# Side-chain changes in a minibinder against the HscB C-terminal domain protein

Target: MYNEDSKSEKIGPSYYSLFPQTLKSGPPPNGPFAVDLRKLRSEFLKLQSRTHPDLARTDADKSRYESASSQLNKAYSTLASPLSRALYLLESVGMGVEEDAARKMPQDPELLVEVYELLEEIENCQSEEEAANLSSSIEARINMTEKEVEQSFDTHDLTRAKNSTITLKYWVNIREALKEWEPGKPFRMVH

Starting binder: GLSLPELLRATYVLFGYDELYVLQHQAEELSDAMLNILIKIARALIAKFRNKENFNDEFLAKIGMTMDDLDRLIGDLEDAIERVEAAQRAR

The predicted pose of the binder on its target:
Amino acid sequence: MYNEDSKSEKIGPSYYSLFPQTLKSGPPPNGPFAVDLRKLRSEFLKLQSRTHPDLARTDADKSRYESASSQLNKAYSTLASPLSRALYLLESVGMGVEEDAARKMPQDPELLVEVYELLEEIENCQSEEEAANLSSSIEARINMTEKEVEQSFDTHDLTRAKNSTITLKYWVNIREALKEWEPGKPFRMVH
Amino acid sequence: GLSLPELLRATYVLFGYDELYVLQHQAEELSDAMLNILIKIARALIAKFRNKENFNDEFLAKIGMTMDDLDRLIGDLEDAIERVEAAQRAR
């Protein structure tokens, strides 16, 4: 299970440093935002096999292996997803998306209207055809926005990176809500 | 985690803060047509947030908020709407 709490992880070691084979150049701007996911998974599995708690011979070693294994799992799950990777990178430079003060940046009002309309459509969705159309639309938006996030980090435009990450978070939240939609059970708030 | 209705509610709260920022800091850059749309949305959000069965203490705690925080968001949205509408009337 993924447990993202970027505020409690601010002073820990860099997740990028845990995967030196895959992430040789480190995080943006020194390295690319894009991550070779197959290479990352291969390196993760190798590292995990060497730190698994089942290898411990003492209680002290078991506790140390459990901590290292937990860090490795969290780093891998964070870096494997463009959204969680972007959120992690923004938090690491004090531009976290989850903090109200960090939202003191220009917003695209036309995008906000679009987000609101999609939220209302999901809340009121009543047919499989509507759900399928929404799913197709949101996947296209995710793909486009992931490219924007990547470009923003690669050019070190942190304002653009934060705005596109906020947008991506909206689309991913919407996609997750749609995964559980069932015919005859629209997502409606009570009352 | 959040249940799916709770995920939708959390997303509306996140959206509320984003819209508040636009009304507070970007309103002068926007046409009256866009402002009217955003105000309508803000009023709809306020109505949603006032439904305390949906936006109760248990849910808010799951997203790291208190009821005082939500009430402050509601008040700030109301204040922003009044400020924008007053500016529109003065034009």

The target is a co-chaperone HscB C-terminal oligomerisation domain-containing protein from Lipomycetaceae, and the binder is a helical miniprotein of 91 residues. All structures and binding effects described here come from computation, and none has been measured.

The site is a largely helical surface, with Leu112, Val113, Val115, Tyr116, Leu119 and Tyr170 forming a hydrophobic middle. Around it lie the stretch from Arg103 to Pro109, the acidic pair Glu120 and Glu123, the segment from Asn173 to Glu180, and a tail carrying Met189 and Val190. The binder meets it with helices 1 and 2 and their neighbouring loops. Residues numbered 100 or above are the target's, and all others named here are the binder's. Each trial starts from the parent, the best design up to that point.

## Trial 1: L38V

Leu38, on binder helix 2, only grazes target Pro109 and Val113. The L38V variant is predicted to bind worse than the parent and is dropped. Valine still brushes Pro109 but no longer reaches Val113, and binder Val22 loses its contact with Leu112. Leucine's length may help fill the space between the binder helices and the target.

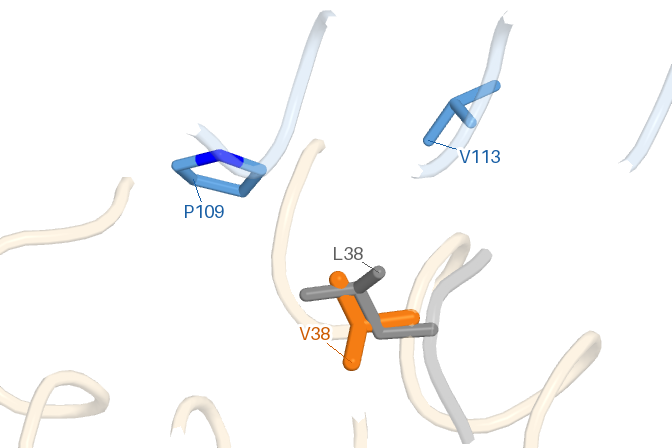
L38V beside target Pro109 and Val113, with the old side chain gray, the new one orange and target residues blue. Dashes in these pictures mark polar contacts in a single prediction; the text counts only contacts that most of the models share.

## Trial 2: Y21M and N51E

Tyr21 on helix 1 lies against target Lys104 and Met105, while loop residue Asn51 hydrogen-bonds to the Val190 backbone. Following these mutations, the modelled complex is much less stable. The binder shifts, leaving Met21 just brushing Gln107 and Glu51 without a steady partner. Phe15 picks up Met105, but Asp18 loses its hydrogen bond to Tyr170. Two separate attachments seem to loosen together, and their shares of the loss cannot be separated.

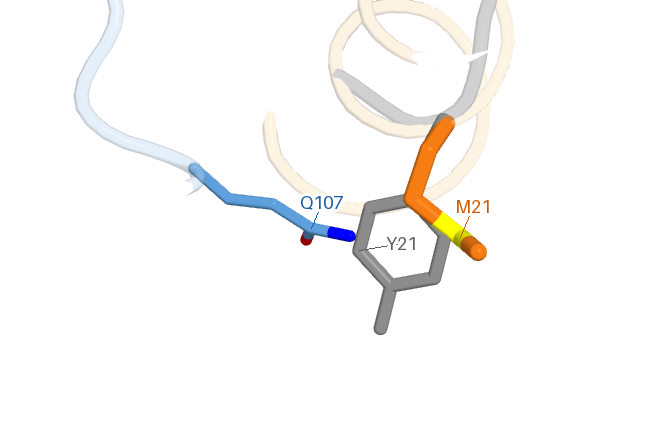
Y21M near target Gln107, with the old binder laid onto the new pose.

## Trial 3: E19R and E53I

Glu19 on helix 1 makes only glancing contact with target Leu112, as loop residue Glu53 does with Val190. According to the prediction, this variant binds far worse than the parent. It has no reliable placement on the target, and the faint original contacts do not explain why. Removing two negative charges while adding a positive one might disturb the binder's own electrostatics.

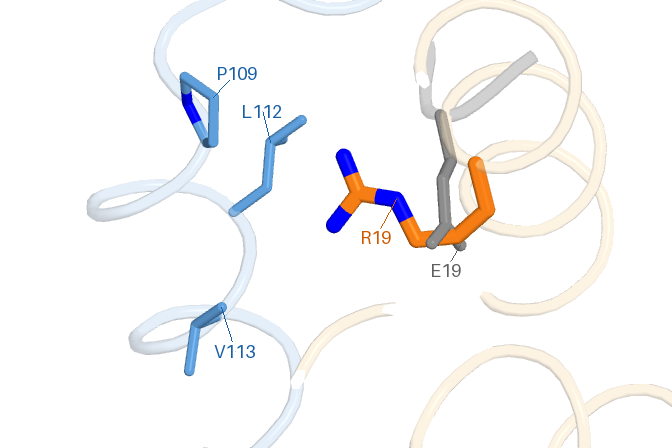
E19R with target Pro109, Leu112 and Val113.

## Trial 4: Y12K

Tyr12 on helix 1 rests against target Tyr116, Leu119 and Met189 and hydrogen-bonds to Glu120 and Glu123. What Y12K does to predicted binding is reduce it sharply. Lysine forms a salt bridge with Glu123, but the ring's packing is gone, as is the bond from Gln26 to the Gln107 backbone. A complementary charge apparently cannot replace a side chain that serves both the hydrophobic surface and its acidic rim.

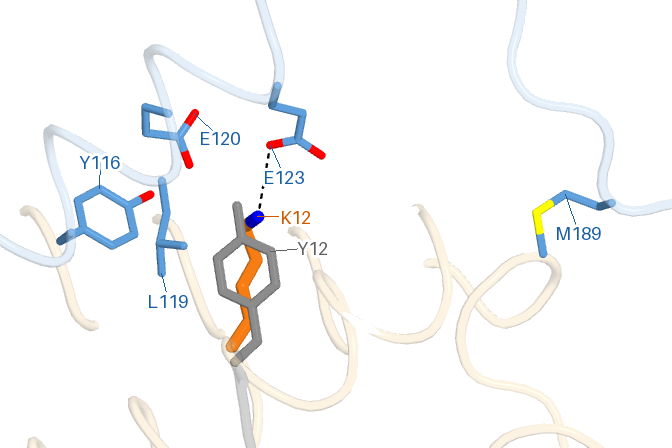
Y12K among target Tyr116, Leu119, Glu120, Glu123 and Met189.

## Trial 5: V22A and L30N

Val22 on helix 1 contacts target Gln107 and Leu112, and Leu30 in the following loop covers Pro109. This binder is computed to bind much more weakly than the parent. Its position is too uncertain to assign new contacts. Both mutations remove hydrophobic surface from the same end of the interface, which is a plausible cause.

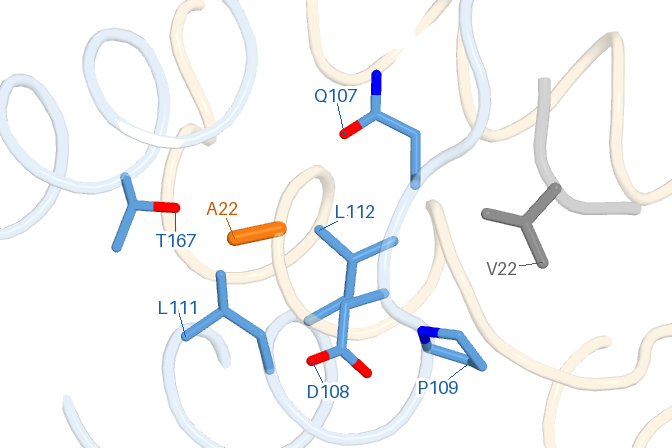
V22A laid onto the parent's pose, near target Gln107, Pro109 and Leu112.

## Trial 6: L30K and I41V

Leu30 sits on target Pro109, and Ile41 on helix 2 meets Val113 and Tyr116. The variant is dropped, with far worse binding predicted. No dependable bound arrangement emerges. A charge beside the proline ring and a shorter side chain over the hydrophobic middle could each be costly.

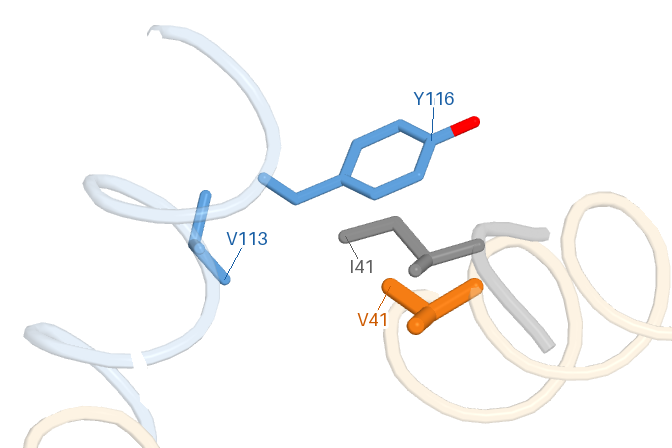
I41V laid onto the parent's pose, beside target Val113 and Tyr116.

## Trial 7: M34Y

Met34 on helix 2 leans on target Pro109 and Glu110. Following M34Y, the complex is predicted to be less stable. Yet tyrosine keeps both contacts, hydrogen-bonds to the backbone of both residues and reaches Val113. The contacts do not explain the loss, though a rigid ring may be harder to accommodate than flexible methionine.

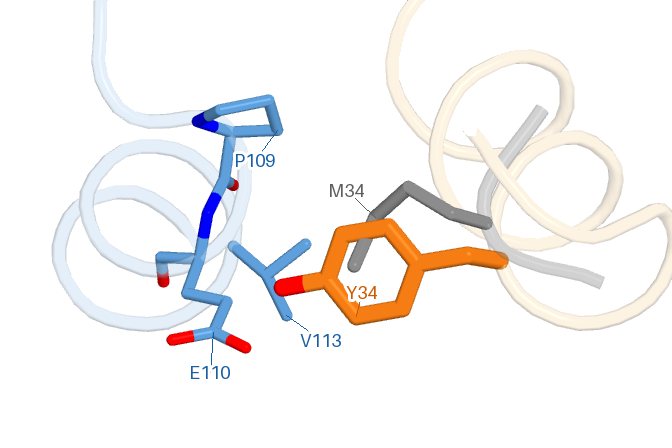
M34Y with target Pro109, Glu110 and Val113.

## Trial 8: K48Y

Lys48 on helix 2 forms salt bridges with target Glu120 and Glu123. The prediction has K48Y binding far worse than the parent. The variant cannot be placed with confidence. The likely reason is that a neutral ring leaves the acidic pair without its countercharge.

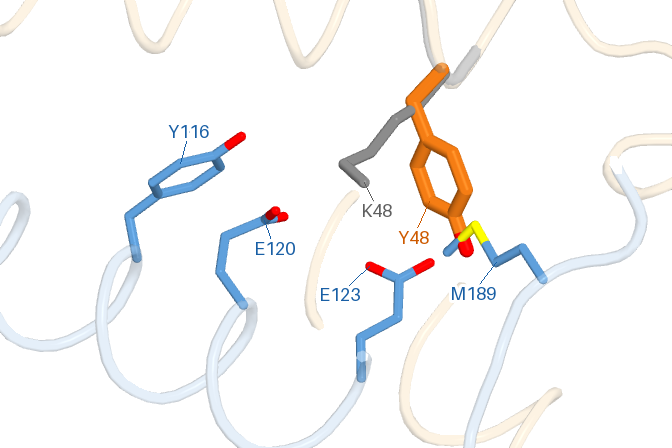
K48Y laid onto the parent's pose, facing target Tyr116, Glu120, Glu123 and Met189.

## Trial 9: D18Y

Asp18 on helix 1 makes a salt bridge with target Arg103, hydrogen-bonds to Tyr170 and touches Leu112. The computed effect of D18Y is a large reduction in binding. Tyrosine lies against Ala102, Gln107, Leu112 and Tyr170, and Leu14 also gains Ala102, but the salt bridge and hydrogen bond disappear. Extra packing seems a poor exchange for the small carboxylate's polar interactions.

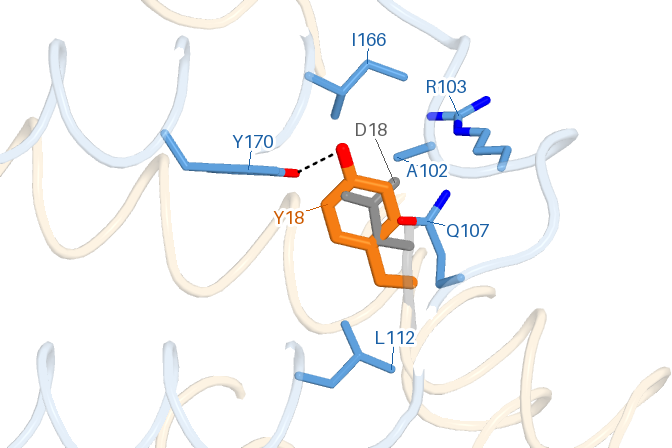
D18Y among target Ala102, Arg103, Gln107, Leu112 and Tyr170.

## Trial 10: Y21Q

Here Tyr21, the helix 1 ring against target Lys104 and Met105, changes alone. The resulting binder is expected to bind much more weakly than the parent. It settles into no convincing pose. Together with the variant carrying Met21, this suggests that a slender side chain, polar or not, cannot stand in for the broad aromatic face.

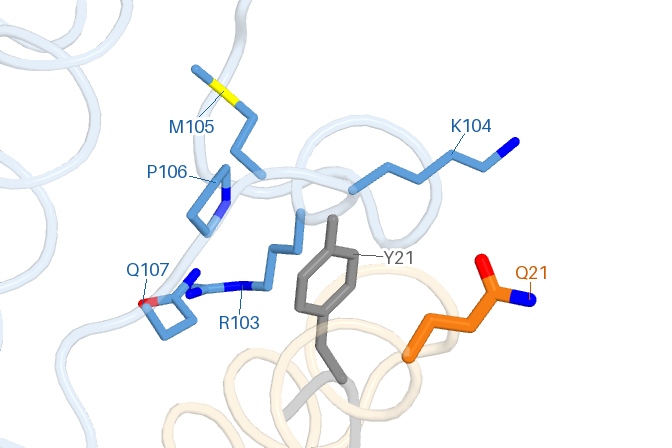
Y21Q laid onto the parent's pose, along target Arg103 to Gln107.

## Trial 11: T11F and L30W

Thr11 on helix 1 contacts target Leu119 and Tyr170 and hydrogen-bonds to Asn173, while Leu30 covers Pro109. This variant binds worse in the prediction and is set aside. Phe11 meets Leu119 and Ile174, Trp30 spreads over Asp108 and Pro109, and Tyr12 and Leu38 gain some packing. However, the bond to Asn173 is lost, along with that from Gln26 to Gln107. The added bulk may not repay those polar losses.

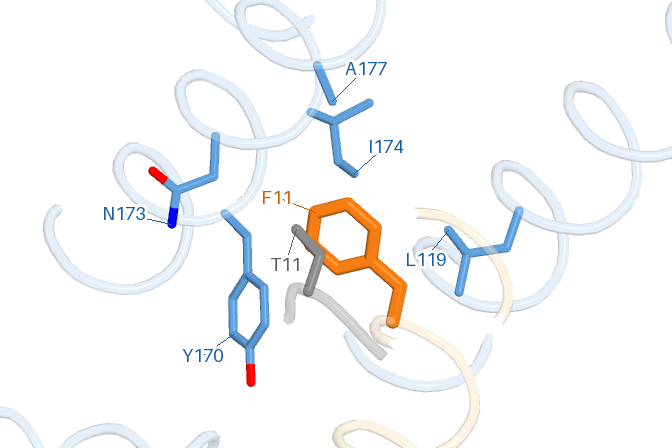
T11F with target Leu119, Tyr170, Asn173 and Ile174.

## Trial 12: Q26F and I37V

Gln26 on helix 1 lies against target Pro106 and Gln107 and hydrogen-bonds to the latter's backbone. Ile37 on helix 2 touches Val113. With both mutations, the modelled complex is far less stable. Phe26 contacts Met105 instead, while Val37 still reaches Val113. Since a phenyl ring cannot make the backbone bond, Q26F is the more obvious suspect, but I37V may contribute.

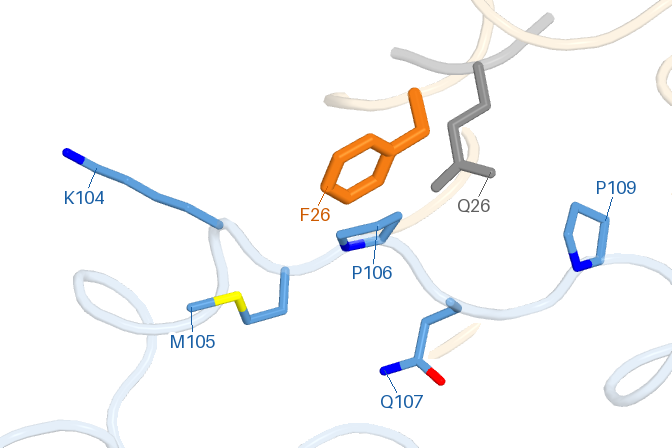
Q26F near target Met105, Pro106 and Gln107.

## Trial 13: L7F and V22Y

On helix 1, Leu7 touches target Asn173, and Val22 touches Gln107 and Leu112. According to the prediction, this pair of mutations leaves binding worse than the parent's. Phe7 stays on Asn173, while Tyr22 bonds to the Gln107 backbone and lies on Pro109. Gln26 and Leu30 lose those very interactions, and Asp18 loses its bond to Tyr170. The tyrosine appears to displace its neighbours, although its effect is not isolated.

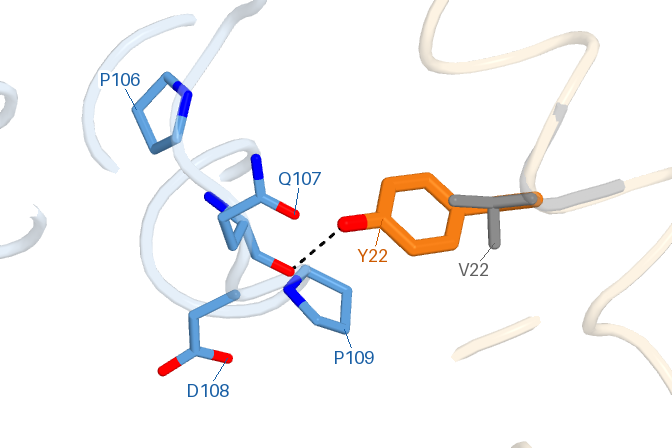
V22Y beside target Pro106 to Pro109, with the old binder laid onto the new pose.

## Trial 14: Y17A and K48R

Tyr17 on helix 1 rests on target Asp100, and Lys48 pairs with Glu120 and Glu123. What these mutations do to predicted binding is reduce it. Arginine preserves the salt bridges, but Ala17 has no lasting contact and Tyr12 loses its hydrogen bond to Glu120. The cost could come from the missing ring, or from the larger guanidinium group disturbing the network around the acidic pair.

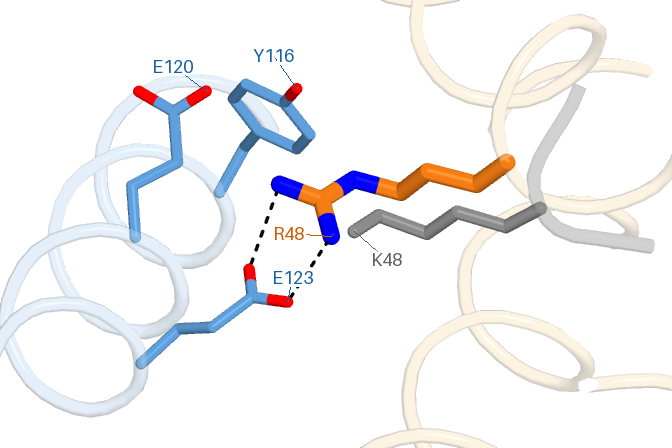
K48R with target Tyr116, Glu120 and Glu123.

## Trial 15: L4S and L7V

Near the start of helix 1, Leu4 touches target Glu180 and Leu7 touches Asn173. This binder is computed to bind more strongly than the parent, and both mutations are carried forward. Ser4 hydrogen-bonds to the backbone of Glu176 and Glu180 and sits against Ala177 and Glu180. Val7 contacts Asn173, Glu176 and Ala177, and Leu8 gains Leu119. Smaller side chains probably let this end of the helix settle closer, with the credit belonging to the pair.

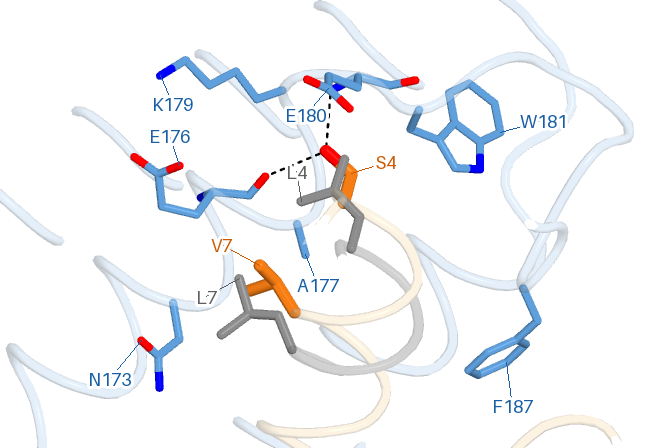
L4S and L7V with target Asn173, Glu176, Ala177 and Glu180.

## Trial 16: Y17E and L38M

In the new parent, Tyr17 has no steady target contact, and Leu38 grazes Pro109 and Val113. The variant brings essentially no predicted gain or loss, so the parent stays. Glu17 brushes Lys104, and Met38 lightly touches Pro109, Leu112 and Val113. Asp18 gains a salt bridge with Lys104 and contact with Leu112, which Val22 loses. Methionine may preserve the reach that valine lacks at position 38, though the two mutations could also offset each other.

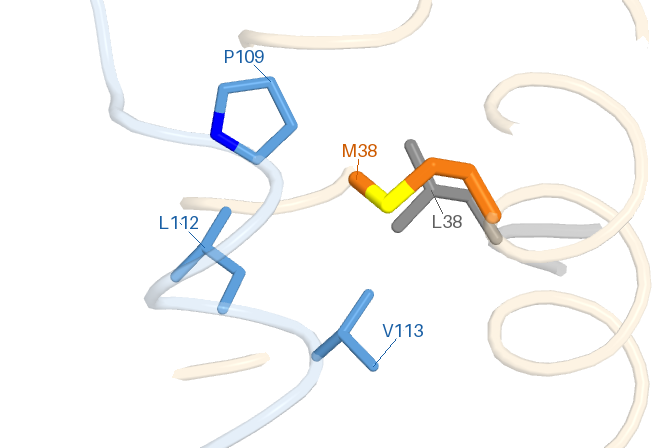
L38M beside target Pro109, Leu112 and Val113.

## Trial 17: F15L

Phe15 on helix 1 sits in the hydrophobic middle, against target Leu112, Val115, Tyr116 and Tyr170. Following F15L, the predicted complex is more stable, and the mutation is kept. Leucine retains all of these partners except Tyr170. Asp18 gains Leu112, Leu38 gains Pro109 and Ala44 gains Tyr116, while Leu8 loses Phe187 and Val22 loses Leu112. A smaller hydrophobic residue here may allow helix 2 to seat more closely.

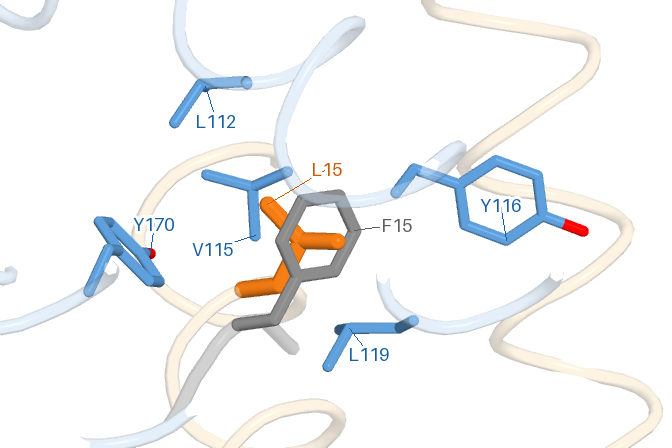
F15L among target Leu112, Val115, Tyr116, Leu119 and Tyr170.

## The final design: L4S, L7V and F15L

The best design overall carries these three mutations. It is predicted to bind far better than the starting binder, and its interface is modelled with confidence.

Final binder: GLSSPEVLRATYVLLGYDELYVLQHQAEELSDAMLNILIKIARALIAKFRNKENFNDEFLAKIGMTMDDLDRLIGDLEDAIERVEAAQRAR

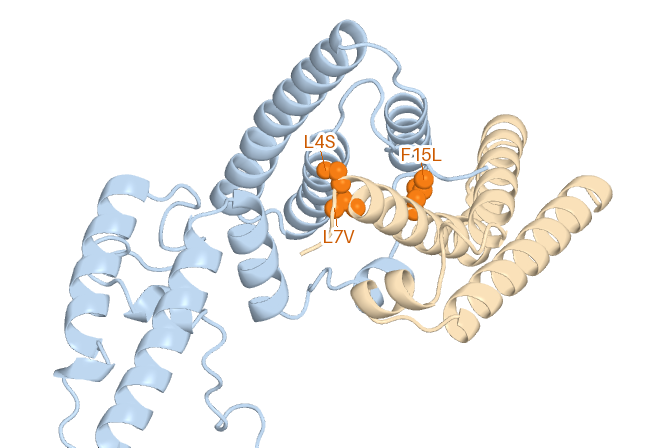
The whole final complex, with the target pale blue, the binder pale orange and the side chains that differ from the start as orange spheres.

## What this target wants from a binder

The predictions favor moderately sized aliphatic side chains over the target's hydrophobic surface. Binder Leu15 covers Leu112, Val115 and Tyr116, while Leu30, Met34, Ile37, Leu38, Ile41 and Leu45 line the stretch from Pro109 to Tyr116. At the start of helix 1 they favor the small pair Ser4 and Val7, with serine reaching the target backbone.

Around this core, the preferred chemistry is specific. Tyr12 combines packing with hydrogen bonds to Glu120 and Glu123, and Lys48 supplies their countercharge. Asp18 offers a small acidic partner to Tyr170, and Tyr21 lays a ring against Lys104 and Met105. The amides Gln26 and Asn51 bond to the backbone of Gln107 and Val190, respectively, although neither is tested alone.

The predictions argue against removing the rings at positions 12 and 21, replacing the charges at 18 and 48 with tyrosine, or shortening Leu38. Paired mutations also caution against polar residues at position 30. Every variant that introduces an aromatic residue is predicted to bind worse, even when it gains contacts, so the favored side chains are those that fit the available space and leave their neighbours' hydrogen bonds intact.